The target, a chemosensory protein from a braconid wasp, has this sequence: MKYYGVIVIGIVFAAVSCEELYSDKYDVLNVEEVLAHDELRDTYYNCFMDRGPCAEDADYWKGNFPEAVVTNCRKCTEWQKVAFDKIADWYSSHQPDNWNSLIDKMLQEAKARNIEDRK

The starting binder is a nanobody (VHH) with this sequence: QVQLAESGGGLVQAGGSLRLSCAASGRNFSIATMGWFRQAPGKERDFVAGIFVDDGIPYYADSVKGRFTITRDNYKNTLYLQMDSLKPEDTAVYYCKGLVLDLVTDVYYDVWGQGTLVTVSS

Computed backbone of the complex, before any changes:
Amino acid sequence: MKYYGVIVIGIVFAAVSCEELYSDKYDVLNVEEVLAHDELRDTYYNCFMDRGPCAEDADYWKGNFPEAVVTNCRKCTEWQKVAFDKIADWYSSHQPDNWNSLIDKMLQEAKARNIEDRK
Amino acid sequence: QVQLAESGGGLVQAGGSLRLSCAASGRNFSIATMGWFRQAPGKERDFVAGIFVDDGIPYYADSVKGRFTITRDNYKNTLYLQMDSLKPEDTAVYYCKGLVLDLVTDVYYDVWGQGTLVTVSS
Repeated sequence: MKYYGVIVIGIVFAAVSCEELYSDKYDVLNVEEVLAHDELRDTYYNCFMDRGPCAEDADYWKGNFPEAVVTNCRKCTEWQKVAFDKIADWYSSHQPDNWNSLIDKMLQEAKARNIEDRK
Repeated sequence: QVQLAESGGGLVQAGGSLRLSCAASGRNFSIATMGWFRQAPGKERDFVAGIFVDDGIPYYADSVKGRFTITRDNYKNTLYLQMDSLKPEDTAVYYCKGLVLDLVTDVYYDVWGQGTLVTVSS
């Protein structure tokens, strides 16, 4: 018998080390510019609130934002953590009612996703 | 203002158990979520477990599922983390975190405790 044996590549990694960050594909947006211009800022806000259309970048972040809120951005890139802080600071200072509405919506979406995942 | 105070850290052997507590105190607040985070030396703060306060629904990082149980006593405003089957890699400073609504300003903000050290020896 001339078989050298089958090399089975072990794939067992610790779950802690296997979680990936969110994609950095859209980590090019000028967040300060968006926050400074009412129409552009409100376009992004309305996308997240399901009150308007989503550009490709907003649609991607909207999918991840509920999880980011409830996990303290654990899967965020460093750019995304900085962006989150800038957005939170701006809304909590200038439009606290809209900030509350956004966070309330994100909490409900995070809970709904968590319930679905457990089933 | 809301303050979070962790307790229950200490030294434990691998395979052992430990229960952490986090007491919330203050006035004019409500808490949307509470959670546990940990920071090992030289690493970033990492999520461990969280709970939605209004209905008690928990959520866990994959690394602790089945070993850790998060619970909350609404009457005492106290969060618990039961840690079973502890491993040396669970060694870290454990932080309590709350996503809090300030009932005076109506603004959401994060509150962190000061941390409690858990050391798991082999």

Residues are numbered sequentially along each chain, not by an antibody scheme. All structures and binding effects here come from computation rather than experiment.

The site is mostly helical and has two parts. In one, target residues V69, V70 and T71 lead into a loop carrying N72 and R74, followed by E78 and K81. The binder meets this part largely with its framework: F37, F47 and W112 cover target T71, N72 and R74, while D46 and E44 form salt bridges with target R74 and K81, respectively.

The other part is a helical stretch from target N100 to R118, mixing nonpolar I103, L107, A110 and I115 with polar and charged residues. The binder's CDR3 loop covers its earlier turns, chiefly through Y108. CDR2 covers the later ones, with F52 against target A110 and K111, and D54 and D55 both pairing with that lysine. Each candidate is made from, and compared with, the best design so far, called the reference.

The first candidate, I57E/L99I, scores above the starting design. In CDR2, I57 lay against target K111 and I115. The glutamate keeps the I115 contact and adds a salt bridge to target R118, a natural match for this positively charged end of the helix. In CDR3, residue 99 shifts from target L107 to V69, and binder K97 gains a hydrogen bond to target N72. The salt bridge is a plausible source of the gain, though the edits are not separated. Both carry forward into the reference.

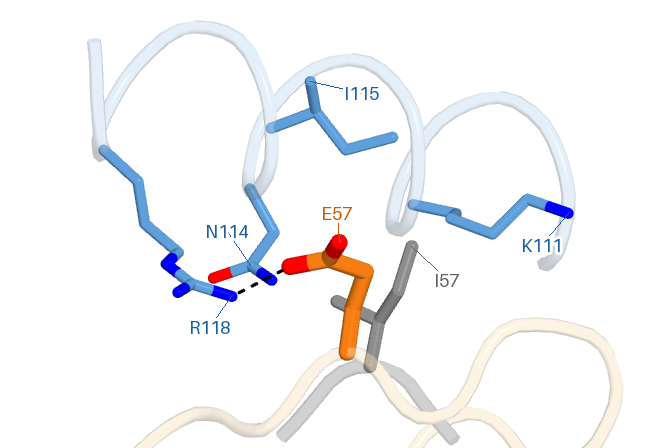
I57E, with the old side chain in gray, the new one in orange, and target K111, N114, I115 and R118 in blue. Throughout, dashed lines are the polar contacts of just the one model drawn; the description keeps to bonds found in a majority of the models.

With Y59A/I99P, the modelled interface deteriorates sharply, and no reliable pose emerges. Binder Y59 had rested on target V70 and hydrogen-bonded to its backbone, while I99 touched target V69. Alanine has neither ring nor hydroxyl, and proline restricts the CDR3 backbone, so either edit could be responsible.

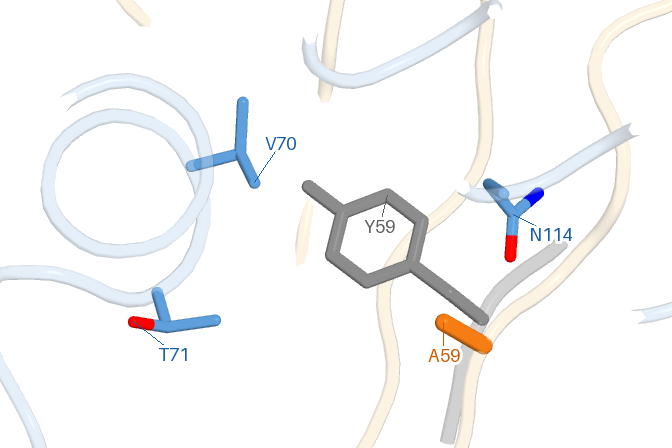
Y59A laid onto the reference pose, near target V70, T71 and N114.

F52Y/Y108W scores below the reference. Binder Y52 gains a hydrogen bond to the backbone of target A110 and reaches N114, but leaves V70. Binder W108 hydrogen-bonds to target N100 and gives up the tyrosine's packing and hydrogen bond with D104. Both positions remain aromatic, which suggests that the exact shape of at least one ring matters.

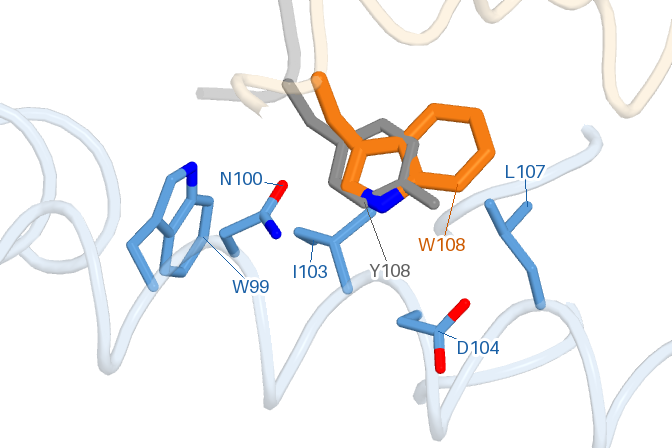
Y108W beside target N100, I103, D104 and L107.

L101K/Y108D scores far below the reference and cannot be placed with confidence. Binder L101 only grazed target N100, whereas Y108 spanned N100, I103, D104 and L107. The aspartate is the likelier cause, since it removes a broad ring and would put a negative charge near target D104.

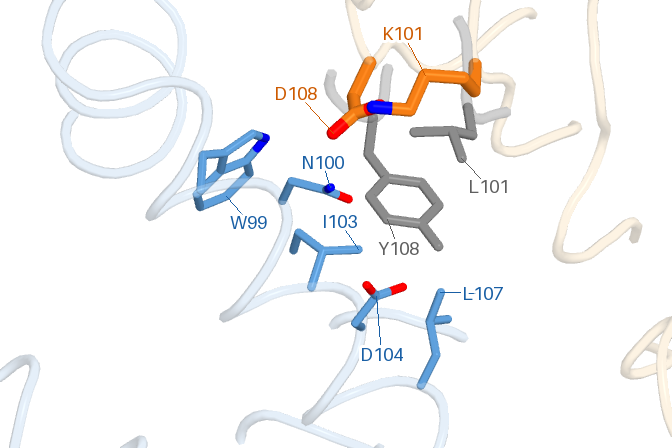
Y108D and L101K overlaid on the reference pose, with target N100, I103, D104 and L107.

For F52Y/I99L, the modelled interface deteriorates greatly. Binder Y52 keeps the phenylalanine's packing partners and adds a hydrogen bond to the backbone of target K111. Residue 99 moves from target V69 back to L107, and binder K97 loses its bond to target N72. These modest changes do not explain so large a drop, but they show that an added hydrogen bond guarantees nothing.

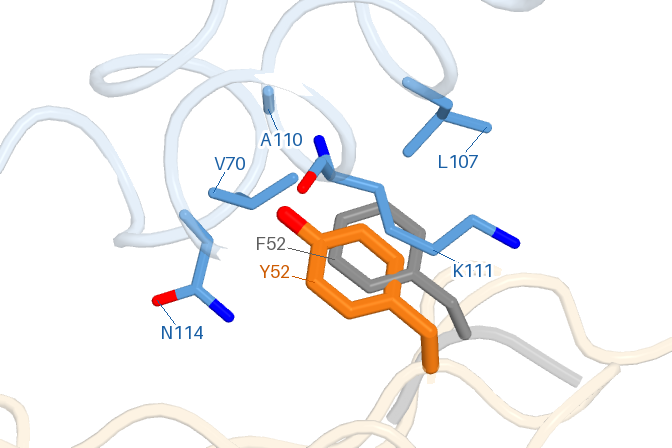
F52Y among target V70, L107, A110, K111 and N114.

E57S/P58S scores about level with the reference, which is retained. Binder S57 loses the salt bridge to target R118, and D55 loses its bridge to target K111. Meanwhile, the backbone at binder position 58 bonds to target R118 as well as N114, and Y59 settles against N114. The new contacts may offset the lost charge pairs.

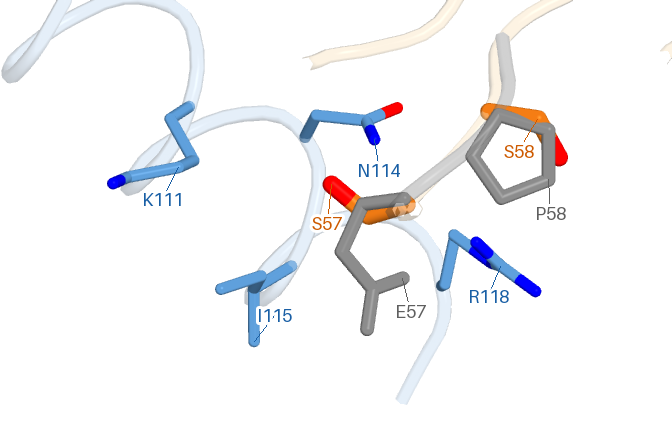
E57S and P58S facing target K111, N114, I115 and R118.

The modelled interface deteriorates with E57I/P58Y. Isoleucine again lies on target K111 and I115 but cannot pair with R118. Binder Y58 only brushes that arginine and loses the backbone bond to target N114, and D54 loses its salt bridge to target K111. This time no new polar contacts replace the lost ones, which may account for the difference.

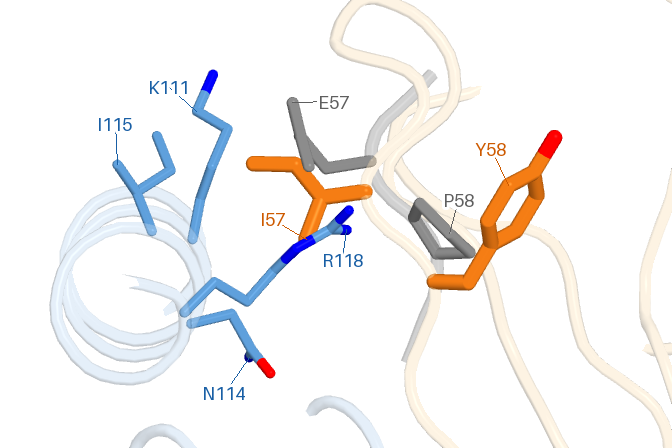
E57I and P58Y alongside target K111, N114, I115 and R118.

I99K/L101K scores far below the reference, with no dependable pose. Binder I99 sat against target V69 in largely nonpolar surroundings, where a lysine would have to shed water without an obvious charge partner. That seems a greater cost than altering the peripheral L101, although the pair does not isolate it.

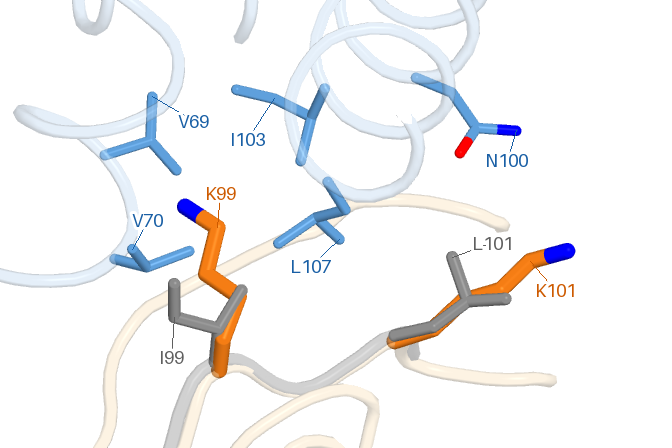
I99K and L101K placed on the reference pose, near target V69, V70, N100, I103 and L107.

T33W/V107I leaves the modelled interface about as good as before, and neither edit is kept. In CDR1, the large tryptophan rests on target V70, which threonine scarcely reached, but binder I99 loses target V69, so one nonpolar contact may simply replace another. Binder I107 touches target P96 just as valine did.

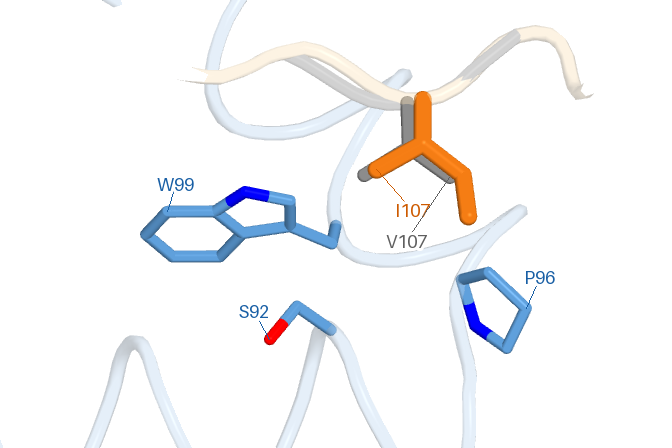
Binder edit V107I beside target S92, P96 and W99.

Under K97F/Y108Q, the modelled interface deteriorates severely, and the binder's position becomes uncertain. Phenylalanine cannot supply the side-chain hydrogen bond that K97 made to target N72. Glutamine can still form hydrogen bonds, but it lacks the flat surface that Y108 laid across target I103 and L107. Either loss could matter.

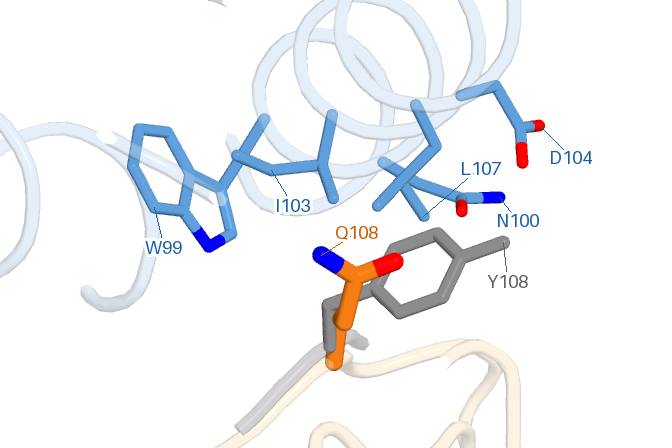
Y108Q superimposed on the reference pose, with target N100, I103, D104 and L107.

E57Q/Y108T scores far below the reference and yields no trustworthy pose. Glutamine removes the charge that paired with target R118, and threonine is too short to cover what the tyrosine did. Since the charge at 57 was lost without harm in E57S/P58S, suspicion falls mainly on the removal of binder Y108.

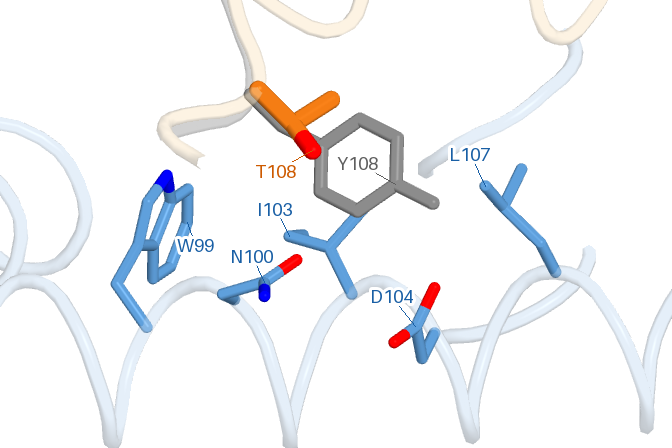
Y108T laid onto the reference pose, beside target N100, I103, D104 and L107.

With F52I/I99V, the modelled interface deteriorates steeply, leaving no reliable new contacts to examine. Binder F52 had linked the two parts of the site by touching target V70, A110 and K111, while I99 reached target V69. Both replacements are nonpolar but smaller, so hydrophobic character alone is probably not enough without the matching reach and shape.

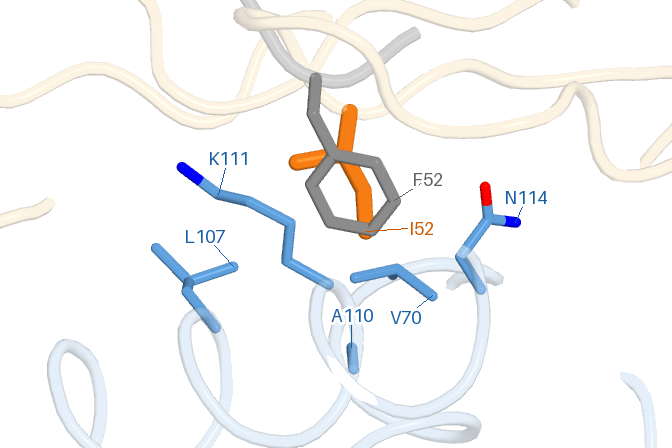
F52I with target V70, L107, A110, K111 and N114.

P58T/V107L scores roughly even with the reference and is not adopted. Binder T58 keeps the hydrogen bond to target N114, which uses the binder's backbone and so need not depend on proline. Leucine at binder position 107 rests on target P96, as valine and isoleucine did.

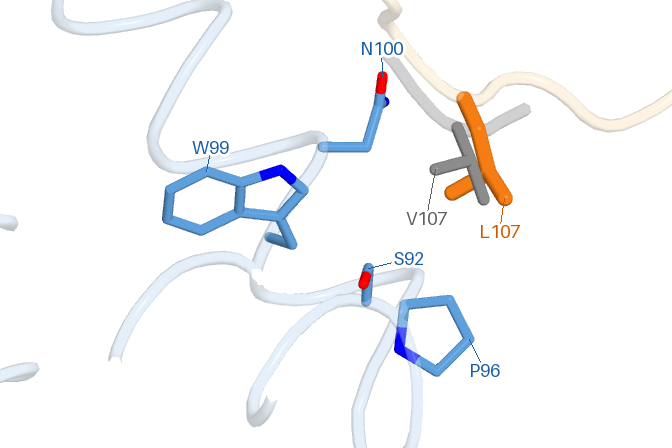
Binder edit V107L near target S92, P96, W99 and N100.

The modelled interface improves with A32L/P58T. In CDR1, alanine hardly reached target L107, and the longer leucine now packs against it. Binder T33 and F52 also close onto that residue, and E57 gains contact with target K111, although Y108 leaves target L107 and I99 slips off V69. T58 keeps the same backbone bond. Because P58T was also part of a neutral pair, packing around L32 is the likelier explanation. Both edits enter the reference.

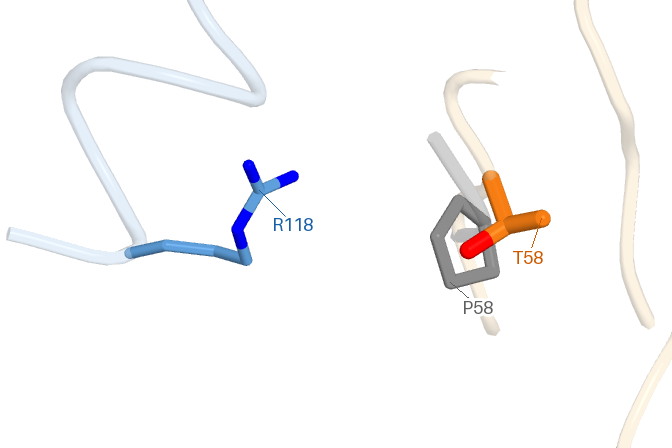
P58T shown with target R118.

I99L/L101K scores above this new reference and replaces it. Binder I99 had been left only skimming target V69 and L107, while leucine, which branches farther from the backbone, packs on L107. Binder K101 makes no steady target contact, V107 loses its contact with target S92, and Y108 loses a backbone bond to target N100.

Both edits appeared earlier in much poorer candidates, so their partners there, or the absence of L32, may have made the difference. Fuller packing around target L107 is a reasonable reading of the gain, though a contribution from K101 cannot be excluded.

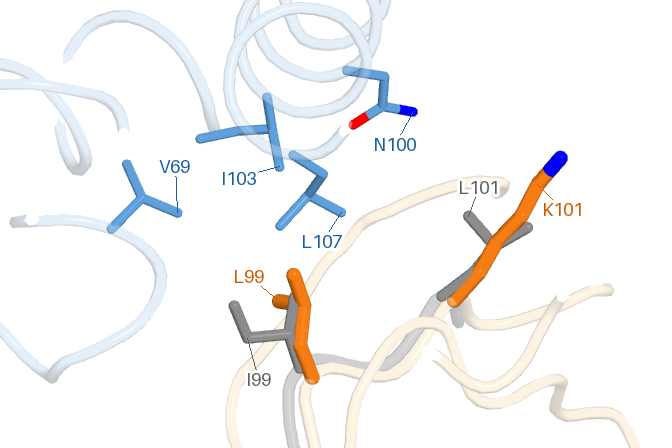
I99L and L101K with target V69, N100, I103 and L107.

F52Q/T58Q scores far below the reference, and its pose is unresolved. By now binder F52 touches target V70, L107, A110 and K111, and a flexible polar amide is a poor substitute for a ring in that setting. Position 58 bonds through its backbone and has accepted several small residues, so F52Q is the stronger suspect, though a larger residue at 58 may also hurt.

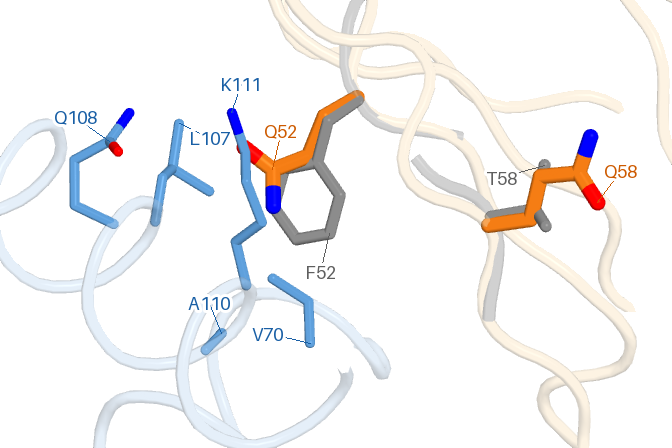
F52Q and T58Q overlaid on the reference pose, near target V70, L107, A110 and K111.

With D54T/L99M, the modelled interface deteriorates. Threonine loses the salt bridge that binder D54 made with target K111. Methionine only grazes target V69, I103 and L107, where leucine sat against L107. A charge pair and a nonpolar contact disappear together, so their costs cannot be told apart.

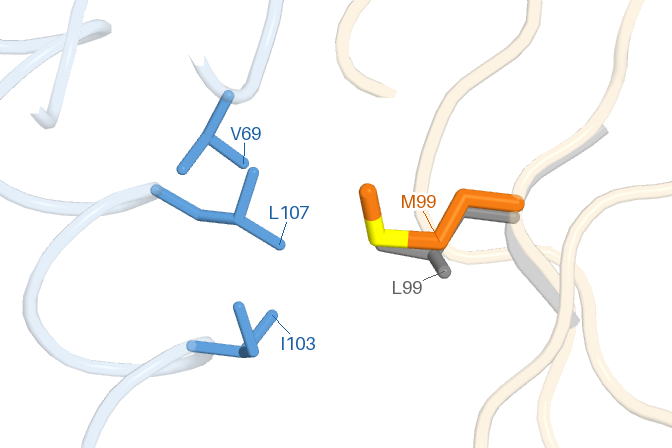
L99M beside target V69, I103 and L107.

The best design overall carries A32L/I57E/P58T/L101K, with position 99 back at its original leucine. It scores far above the starting design, and its interface is predicted with confidence.

Its sequence is: QVQLAESGGGLVQAGGSLRLSCAASGRNFSILTMGWFRQAPGKERDFVAGIFVDDGETYYADSVKGRFTITRDNYKNTLYLQMDSLKPEDTAVYYCKGLVKDLVTDVYYDVWGQGTLVTVSS

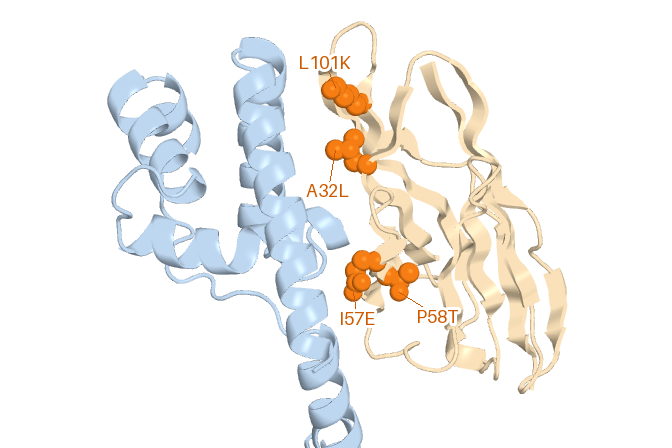
The final complex, with the target in pale blue, the binder in pale orange, and side chains that differ from the start as orange spheres.

The predictions favor a binder that surrounds target L107 with close-fitting side chains: leucines at 32 and 99, supported by T33 and F52. They also favor phenylalanine at 52, bridging target V70 and the helix, and tyrosine at 108, covering target N100 and I103 while hydrogen-bonding to D104. Every candidate that changes either aromatic scores below its reference, although each also carries a second edit.

Toward target K111 and R118, the favored binder side chains are acidic: D54, D55 and E57, of which E57 appears replaceable when other polar contacts compensate. Binder position 58 suits a small residue that preserves the backbone bond to target N114, position 107 accepts valine, isoleucine or leucine, and position 101 can carry lysine. Binder Y59 on target V70 is worth keeping, as are the framework contacts from F37, E44, D46, F47 and W112, though no edit probes those framework positions.

The predictions argue against shrinking the binder's aromatics at 52, 59 and 108, placing charge or proline at 99, and giving up CDR2 salt bridges with nothing in return.